Reading a minibinder's interface with a SiaC family protein

The surface this binder covers is mostly helical, with an adjoining loop, and mixes nonpolar side chains with polar and charged ones. It belongs to a SiaC family regulatory phosphoprotein domain-containing protein from Cytophagales. Nothing here was measured: every structure and outcome is a computer prediction.

Target sequence: MKSIFIKQTNKSPEVNFNYDTGELKITGNSLVQNSYEFYTPLLEWIDDYVRAPKAKNTKVYIKVVYFTTDASGFFIKILKRLEQLAMANHLVIIKWYYEEGDVDMRETISMFKSLVPQLNLEPIVVKEVF

Starting binder, 77 residues: REAFDSLSEEEKQALVDNILGKIERREGAEFRDAARALYEAGQNGMPREELRRLMDEMRPSFPPESRYILDDFAALV

This is the structural model for those sequences.
Amino acid sequence: MKSIFIKQTNKSPEVNFNYDTGELKITGNSLVQNSYEFYTPLLEWIDDYVRAPKAKNTKVYIKVVYFTTDASGFFIKILKRLEQLAMANHLVIIKWYYEEGDVDMRETISMFKSLVPQLNLEPIVVKEVF
Amino acid sequence: REAFDSLSEEEKQALVDNILGKIERREGAEFRDAARALYEAGQNGMPREELRRLMDEMRPSFPPESRYILDDFAALV
């Protein structure tokens, strides 16, 4: 199974999903008009990964200031897959970085935590995400 | 929209409540309630073209800098 790397653009995040290390990174903003086209390959990769992860542990790092509600739907799907992996005795830690005072992102992370209660989703407040 | 349609009802409602919260923080409870009513009308069978027309009618009432939130909400209805 191959790792995925997607270069950041003005409208889409950098994505670095490393199959060998189990380190999954999403950095930037998701303003893409067609979230389906951007995120479907990532969701398919996650499906394959959770069926047969190589690494013992999975560490996820999310640094996003804004993403569309449509993209949020894909994030929910990704988080649900990772929750299933965590319930199968695989250590999954998700660090979601957000800026102090970003009430919208704080509430969004809180919503995600409520939907995946078995997942270790850690909101990390920082002065600047980027 | 496809990701939203495939979500469970709990997941859909959580996402709707989240963006309604963004609308309220920017524009207040009256706009949040108007947006909620449009979402519920769609759930009760209002045709998408009529929902779009009503969303377009509400849009000028949003300050230009807040309209992206309404446009984002429109993807759910």

At each step, a script makes replacements in the current lead, initially the starting binder, and the variant is compared with that lead. Replacements are kept only when the lead changes.

Should I expect E to I at position 10 and Y to L at position 68 to boost binding? No, expect essentially no change. Binder I10 only grazes target L115, where glutamate rested, and binder L68 gives up the tyrosine's contact with target Y66. Neither original contact seems essential.

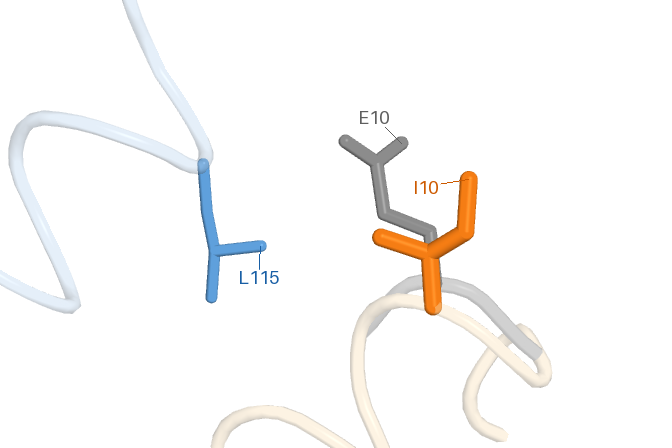
E to I at position 10 beside target L115, with the old side chain gray, the new one orange and target residues blue. Only one of the repeated predictions is pictured each time, with dashes for its possible hydrogen bonds; the description keeps to bonds found in a majority of the models.

How do E to Q at position 2, A to V at position 3 and L to K at position 15 change binding? They are predicted to erode it severely. No reliable bound arrangement emerges. Binder L15 sat against target T69, S72, I76 and M111, and burying a charge there is a plausible cause, though the other replacements may contribute.

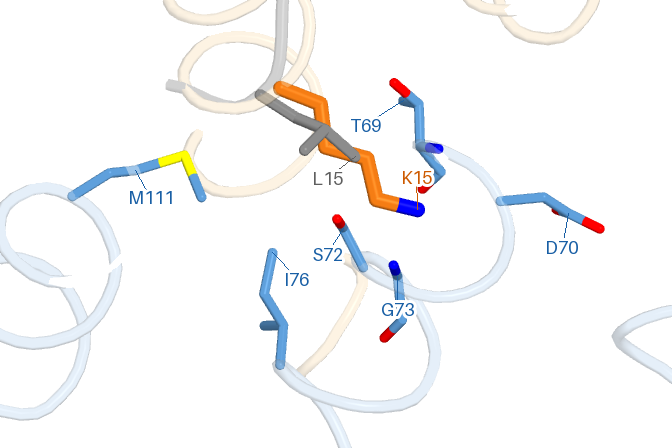
L to K at position 15, overlaid on the lead's pose, near target T69, S72, I76 and M111.

I only have budget for improvements. Do L to I at position 15 and K to R at position 22 qualify? They don't; predicted binding is flat. In the binder's second helix, I15 keeps the leucine's contacts except target T69, while R22 adds a salt bridge to target D104. Both preserve the original chemical character.

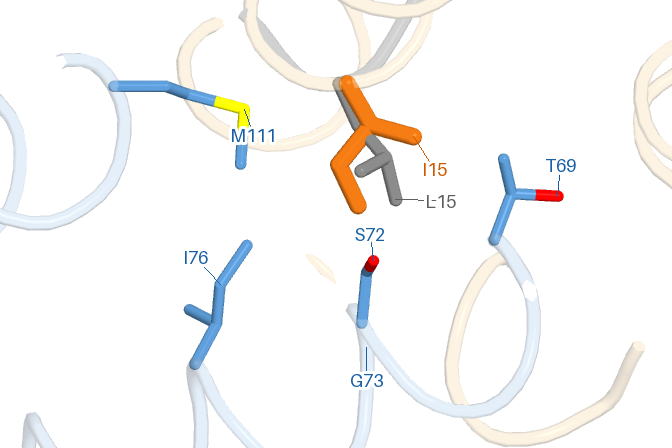
L to I at position 15 near target T69, S72, I76 and M111.

Should I expect a boost from F to L at position 4 and K to M at position 22? No, expect about the same binding. Binder L4 reaches target T69 and D70, which phenylalanine did not steadily touch, and M22 leans on target D104 as lysine did. Losses elsewhere, including binder R1's backbone hydrogen bond to target D70, may offset the gain.

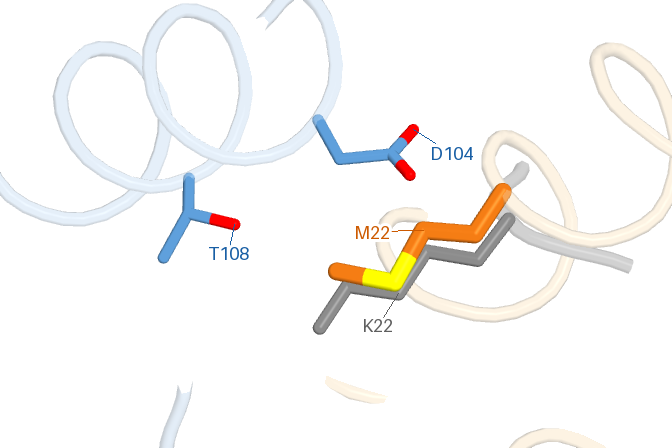
K to M at position 22 near target D104 and T108.

What do E to L at position 11 and K to S at position 22 do to binding? They erode it, by prediction. Binder L11 still lies against target I76, K80 and L115 but cannot form glutamate's salt bridge with K80. Binder S22 trades packing against target D104 for a hydrogen bond. The missing charge pair may explain the decline.

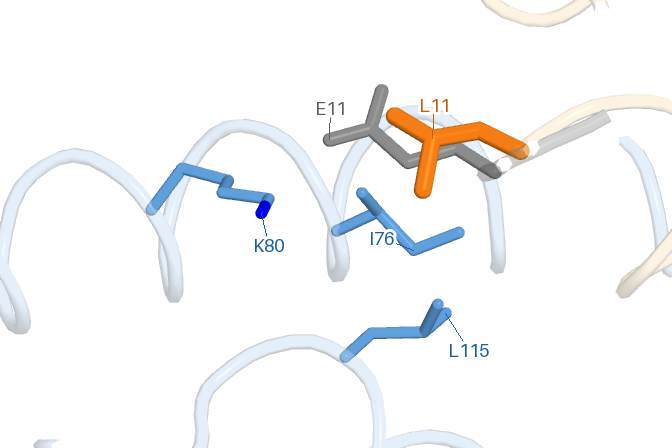
E to L at position 11 among target I76, K80 and L115.

My budget covers only better binders. Do R to S at position 1, A to I at position 3 and L to I at position 15 qualify? They do; predicted binding goes up, and this variant becomes the current lead. Binder S1 hydrogen-bonds to target D70, as arginine's backbone did. In the first helix, I3 extends alanine's contacts with target G73 and F74 to Y36 and K77, while I15 retains only target I76. Since I15 appeared earlier without benefit, the gain may come from the N-terminal pair.

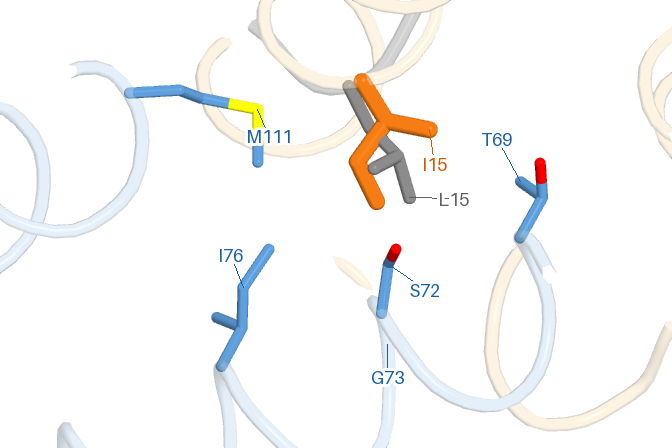
L to I at position 15 with target T69, S72, G73, I76 and M111.

Should L to Y at position 7 and I to K at position 15 boost binding? No, expect a steep decline. The variant finds no dependable placement. Binder L7, in a loop, rested on target G73 and K77, where tyrosine may be too bulky, and lysine again puts a charge at a position facing nonpolar target I76. Either could be responsible.

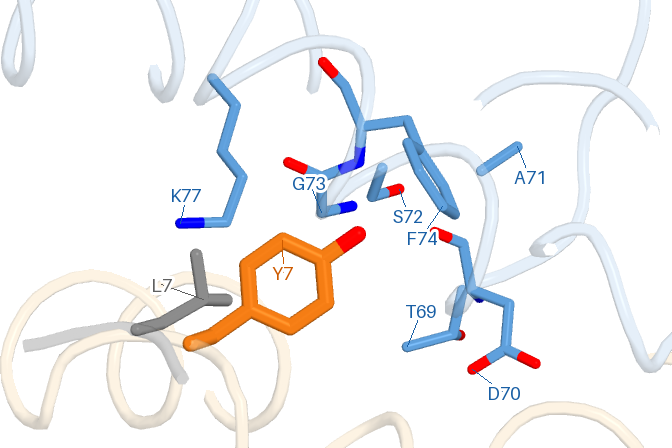
L to Y at position 7, overlaid on the lead's pose, near target G73, F74 and K77.

How is binding affected by E to K at position 2, A to I at position 14 and I to L at position 19? It is predicted to weaken. Binder K2 meets target Y36 more fully, I14 keeps alanine's partners, target M111 and L115, and L19 still just brushes target T69. Binder L7, E10 and E11 each lose a contact, perhaps because the larger residue at 14 nudges the helix away.

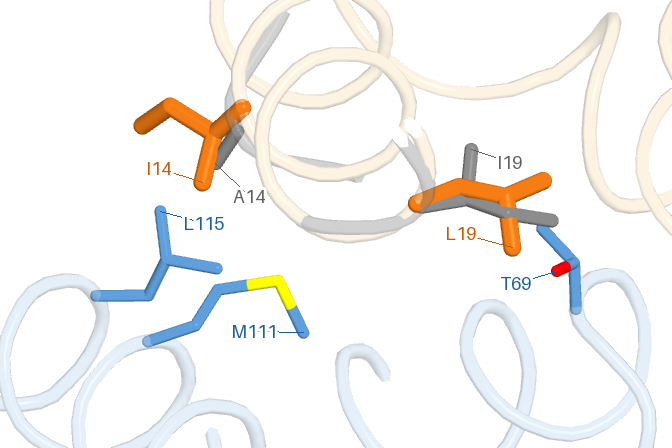
A to I at position 14 and I to L at position 19 near target T69, M111 and L115.

If I can fund only gains, do E to S at position 2, E to V at position 10 and Y to I at position 68 qualify? They don't; computed binding is flat. Binder S2 skims target Y36 as before, while V10 and I68 loosen their contacts with target L115 and Y66 respectively. These positions look forgiving.

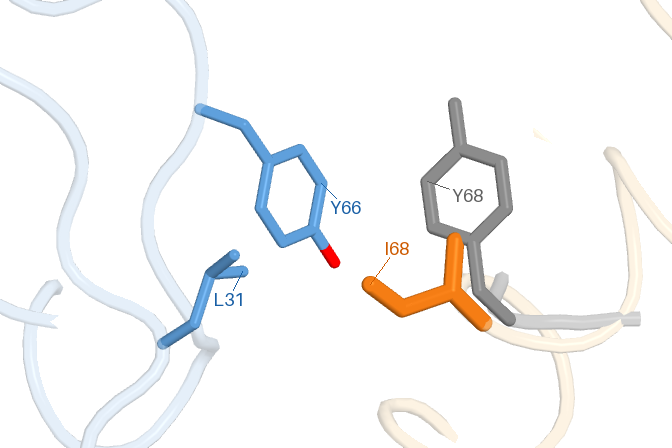
Y to I at position 68 near target L31 and Y66.

Should I expect E to S at position 2 and I to N at position 3 to help binding? No, expect little change. Binder S2 loses a faint contact with target Y36. Binder N3 gives up target Y36 and G73 but keeps F74 and hydrogen-bonds to K77, so a polar bond may substitute for some nonpolar packing.

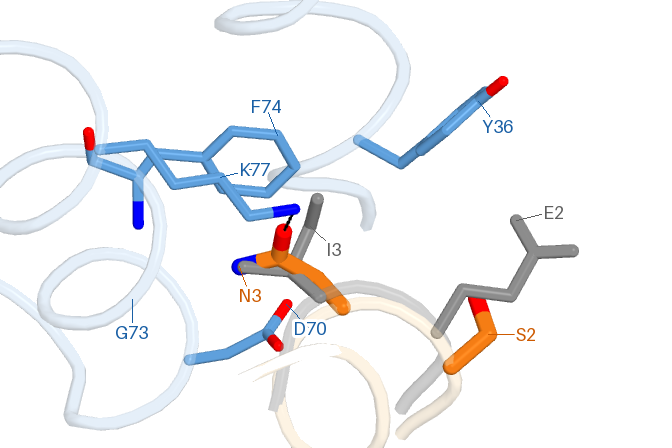
I to N at position 3 and E to S at position 2 near target Y36, F74 and K77.

How do E to K at position 2, E to G at position 11 and R to M at position 25 change binding? They are predicted to erode it sharply. The complex cannot be modelled with confidence. The replacements remove two salt bridges, binder E11 to target K80 and binder R25 to target D104, and glycine also tends to destabilize helices. Their shares cannot be separated.

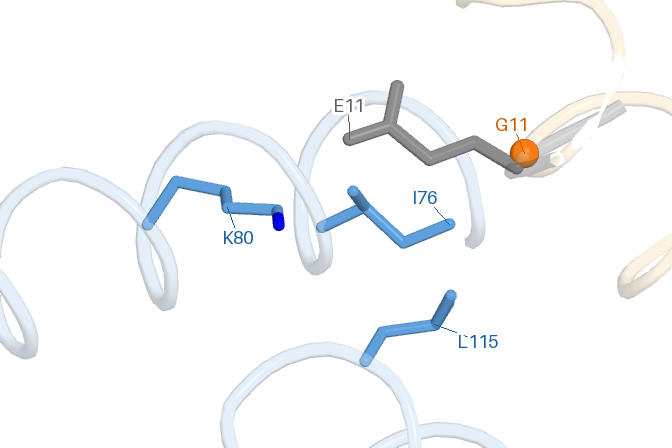
E to G at position 11, overlaid on the lead's pose, near target I76, K80 and L115.

I can afford only improvements. Do S to V at position 6, N to Y at position 18 and K to Q at position 22 qualify? They don't; predicted binding falls far. Binder V6 bonds to target K77 through the backbone, lacking serine's hydroxyl. Binder Y18 keeps asparagine's hydrogen bond to target T108 and adds packing on E107, while Q22 gains a hydrogen bond to target D104. These contacts do not explain so large a drop.

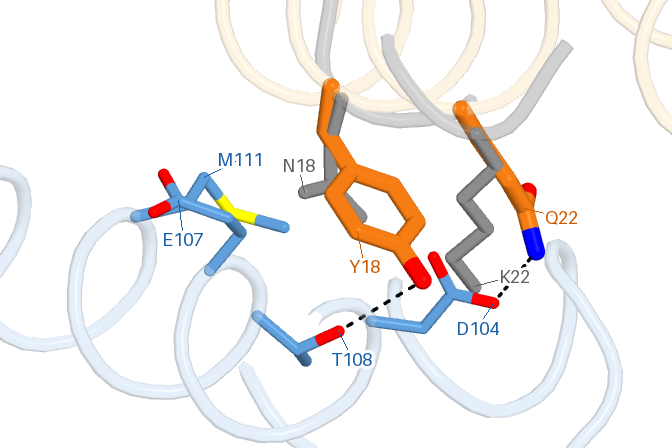
N to Y at position 18 and K to Q at position 22 near target D104, E107, T108 and M111.

Should I expect a boost from R to V at position 25 and A to L at position 75? No, expect a decline. Short, uncharged binder V25 loses arginine's packing on target V103 and salt bridge with D104. Binder L75 newly reaches target D70, but binder S1 loses its hydrogen bond there. Nonpolar contact seems a poor trade for these polar links.

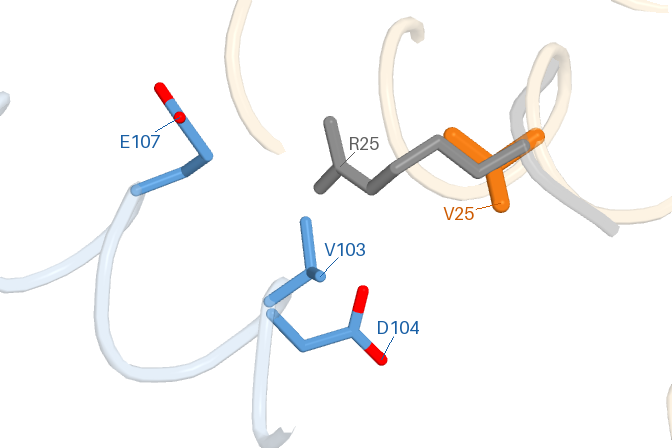
R to V at position 25 near target V103, D104 and E107.

What do E to I at position 10, N to S at position 18 and I to L at position 19 do to binding? They erode it in the prediction. Binder I10 slackens against target L115, and L19 settles closer to target T69. Binder S18 keeps target M111 but loses the hydrogen bond to T108, plausibly because serine is too short.

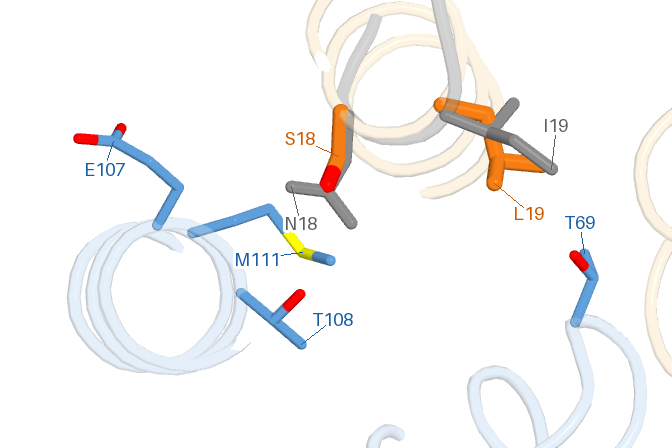
N to S at position 18 and I to L at position 19 near target T69, T108 and M111.

With budget only for gains, do F to L at position 4 and R to H at position 26 qualify? They do; predicted binding rises, making this the current lead. Binder L4 again adds contact with target T69 and D70, and H26 swaps a salt bridge with target D104 for a hydrogen bond. Binder L7, E11 and R25 gain contacts, while binder D72 loses some. L4 brought no gain in its earlier setting, so the benefit may depend on the combination.

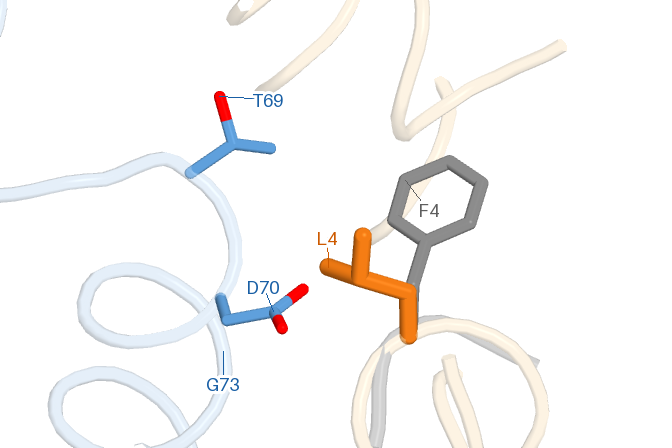
F to L at position 4 near target T69, D70 and G73.

Should A to E at position 35, Y to R at position 68 and D to N at position 72 boost binding? No, expect a large decline. Binder position 35 stays clear of the target. In the fifth helix, R68 hardly reaches target Y66, and N72 merely rests on target T69, without aspartate's hydrogen bonds to Y66 and T69. A weakened hold on this loop may be responsible.

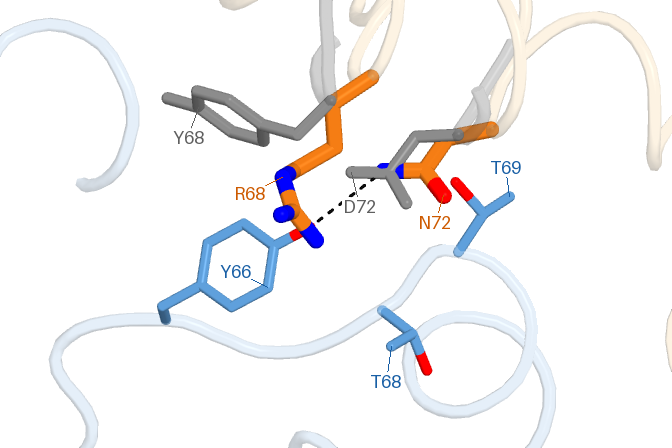
D to N at position 72 and Y to R at position 68 near target Y66, T68 and T69.

How do A to Q at position 34 and D to N at position 72 change binding? They leave predicted binding about as is. Binder position 34 remains outside the interface, and this time N72 keeps both hydrogen bonds. The negative charge seems dispensable, which suggests the previous decline involved E35 or R68.

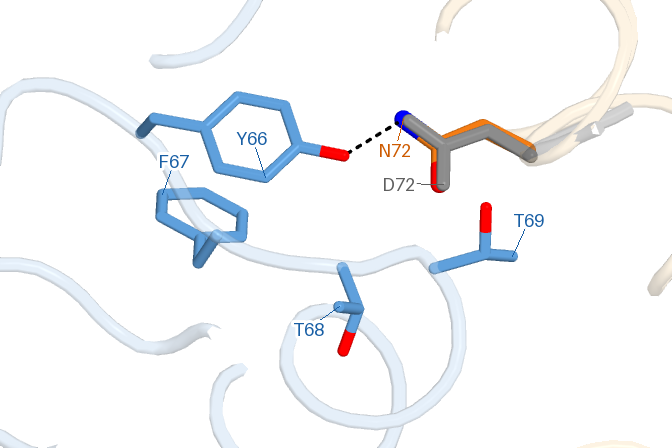
D to N at position 72 beside target Y66, F67, T68 and T69.

I am paying only for improvements. Do E to K at position 2, K to F at position 22 and D to S at position 72 qualify? They don't; predicted binding plunges. The binder shifts, and these positions lose their respective target partners: Y36, D104, and the Y66 and T69 pair. Serine may be too short to hold the loop, but the movement obscures the cause.

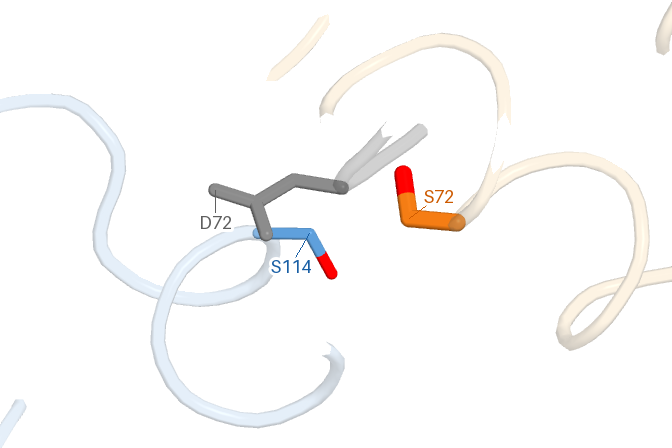
D to S at position 72, with the old binder overlaid on the new pose, near target S114.

Should I expect I to L at position 3, A to V at position 14 and N to H at position 18 to boost binding? No, expect a severe decline. Binder L3 keeps target F74 and reaches S35 but leaves D70, G73 and K77. Binder V14 holds alanine's contacts, and H18 keeps the bond to target T108 while adding packing on E107. Poorer fit at 3 or crowding at 14 and 18 could contribute.

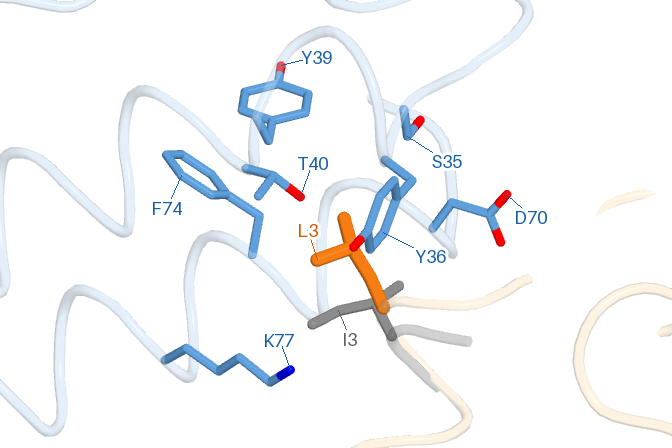
I to L at position 3 near target S35, D70, F74 and K77.

The best design overall carries S1, I3, L4, I15 and H26. It is predicted to bind better than the starting binder, with a confidently modelled interface.

Final binder: SEILDSLSEEEKQAIVDNILGKIERHEGAEFRDAARALYEAGQNGMPREELRRLMDEMRPSFPPESRYILDDFAALV

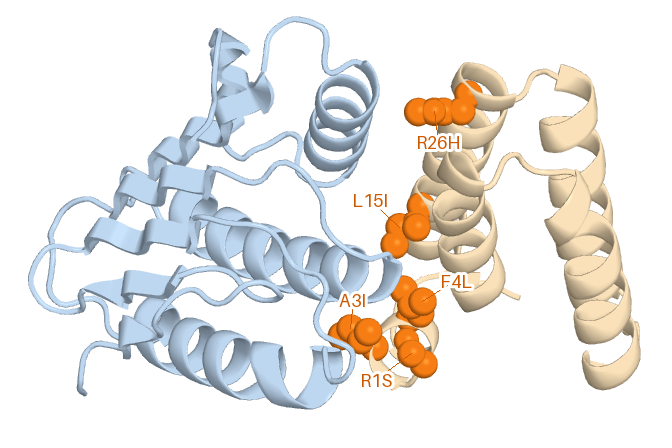
The final complex, with the target pale blue, the binder pale orange and side chains that differ from the start as orange spheres.

The predictions favor aliphatic side chains at binder positions 3, 4, 7 and 15, covering the target's helical face from T69 to K77, although asparagine is tolerated at 3. They favor small A14 against target M111 and L115, and a ring of polar links: binder S1 to target D70, S6 to K77, E11 to K80, N18 to T108, R25 and H26 to D104, and aspartate or asparagine at 72 to Y66 and T69. Binder positions 2 and 10 look more permissive.

They disfavor lysine at 15, enlarging 14, replacing N18, and removing the charge at 11 or 25. Each of these was tried only alongside other replacements, so the warnings remain inferences. Extra contacts alone do not reliably improve predicted binding; this target appears to want close nonpolar fit with its polar partners kept in reach.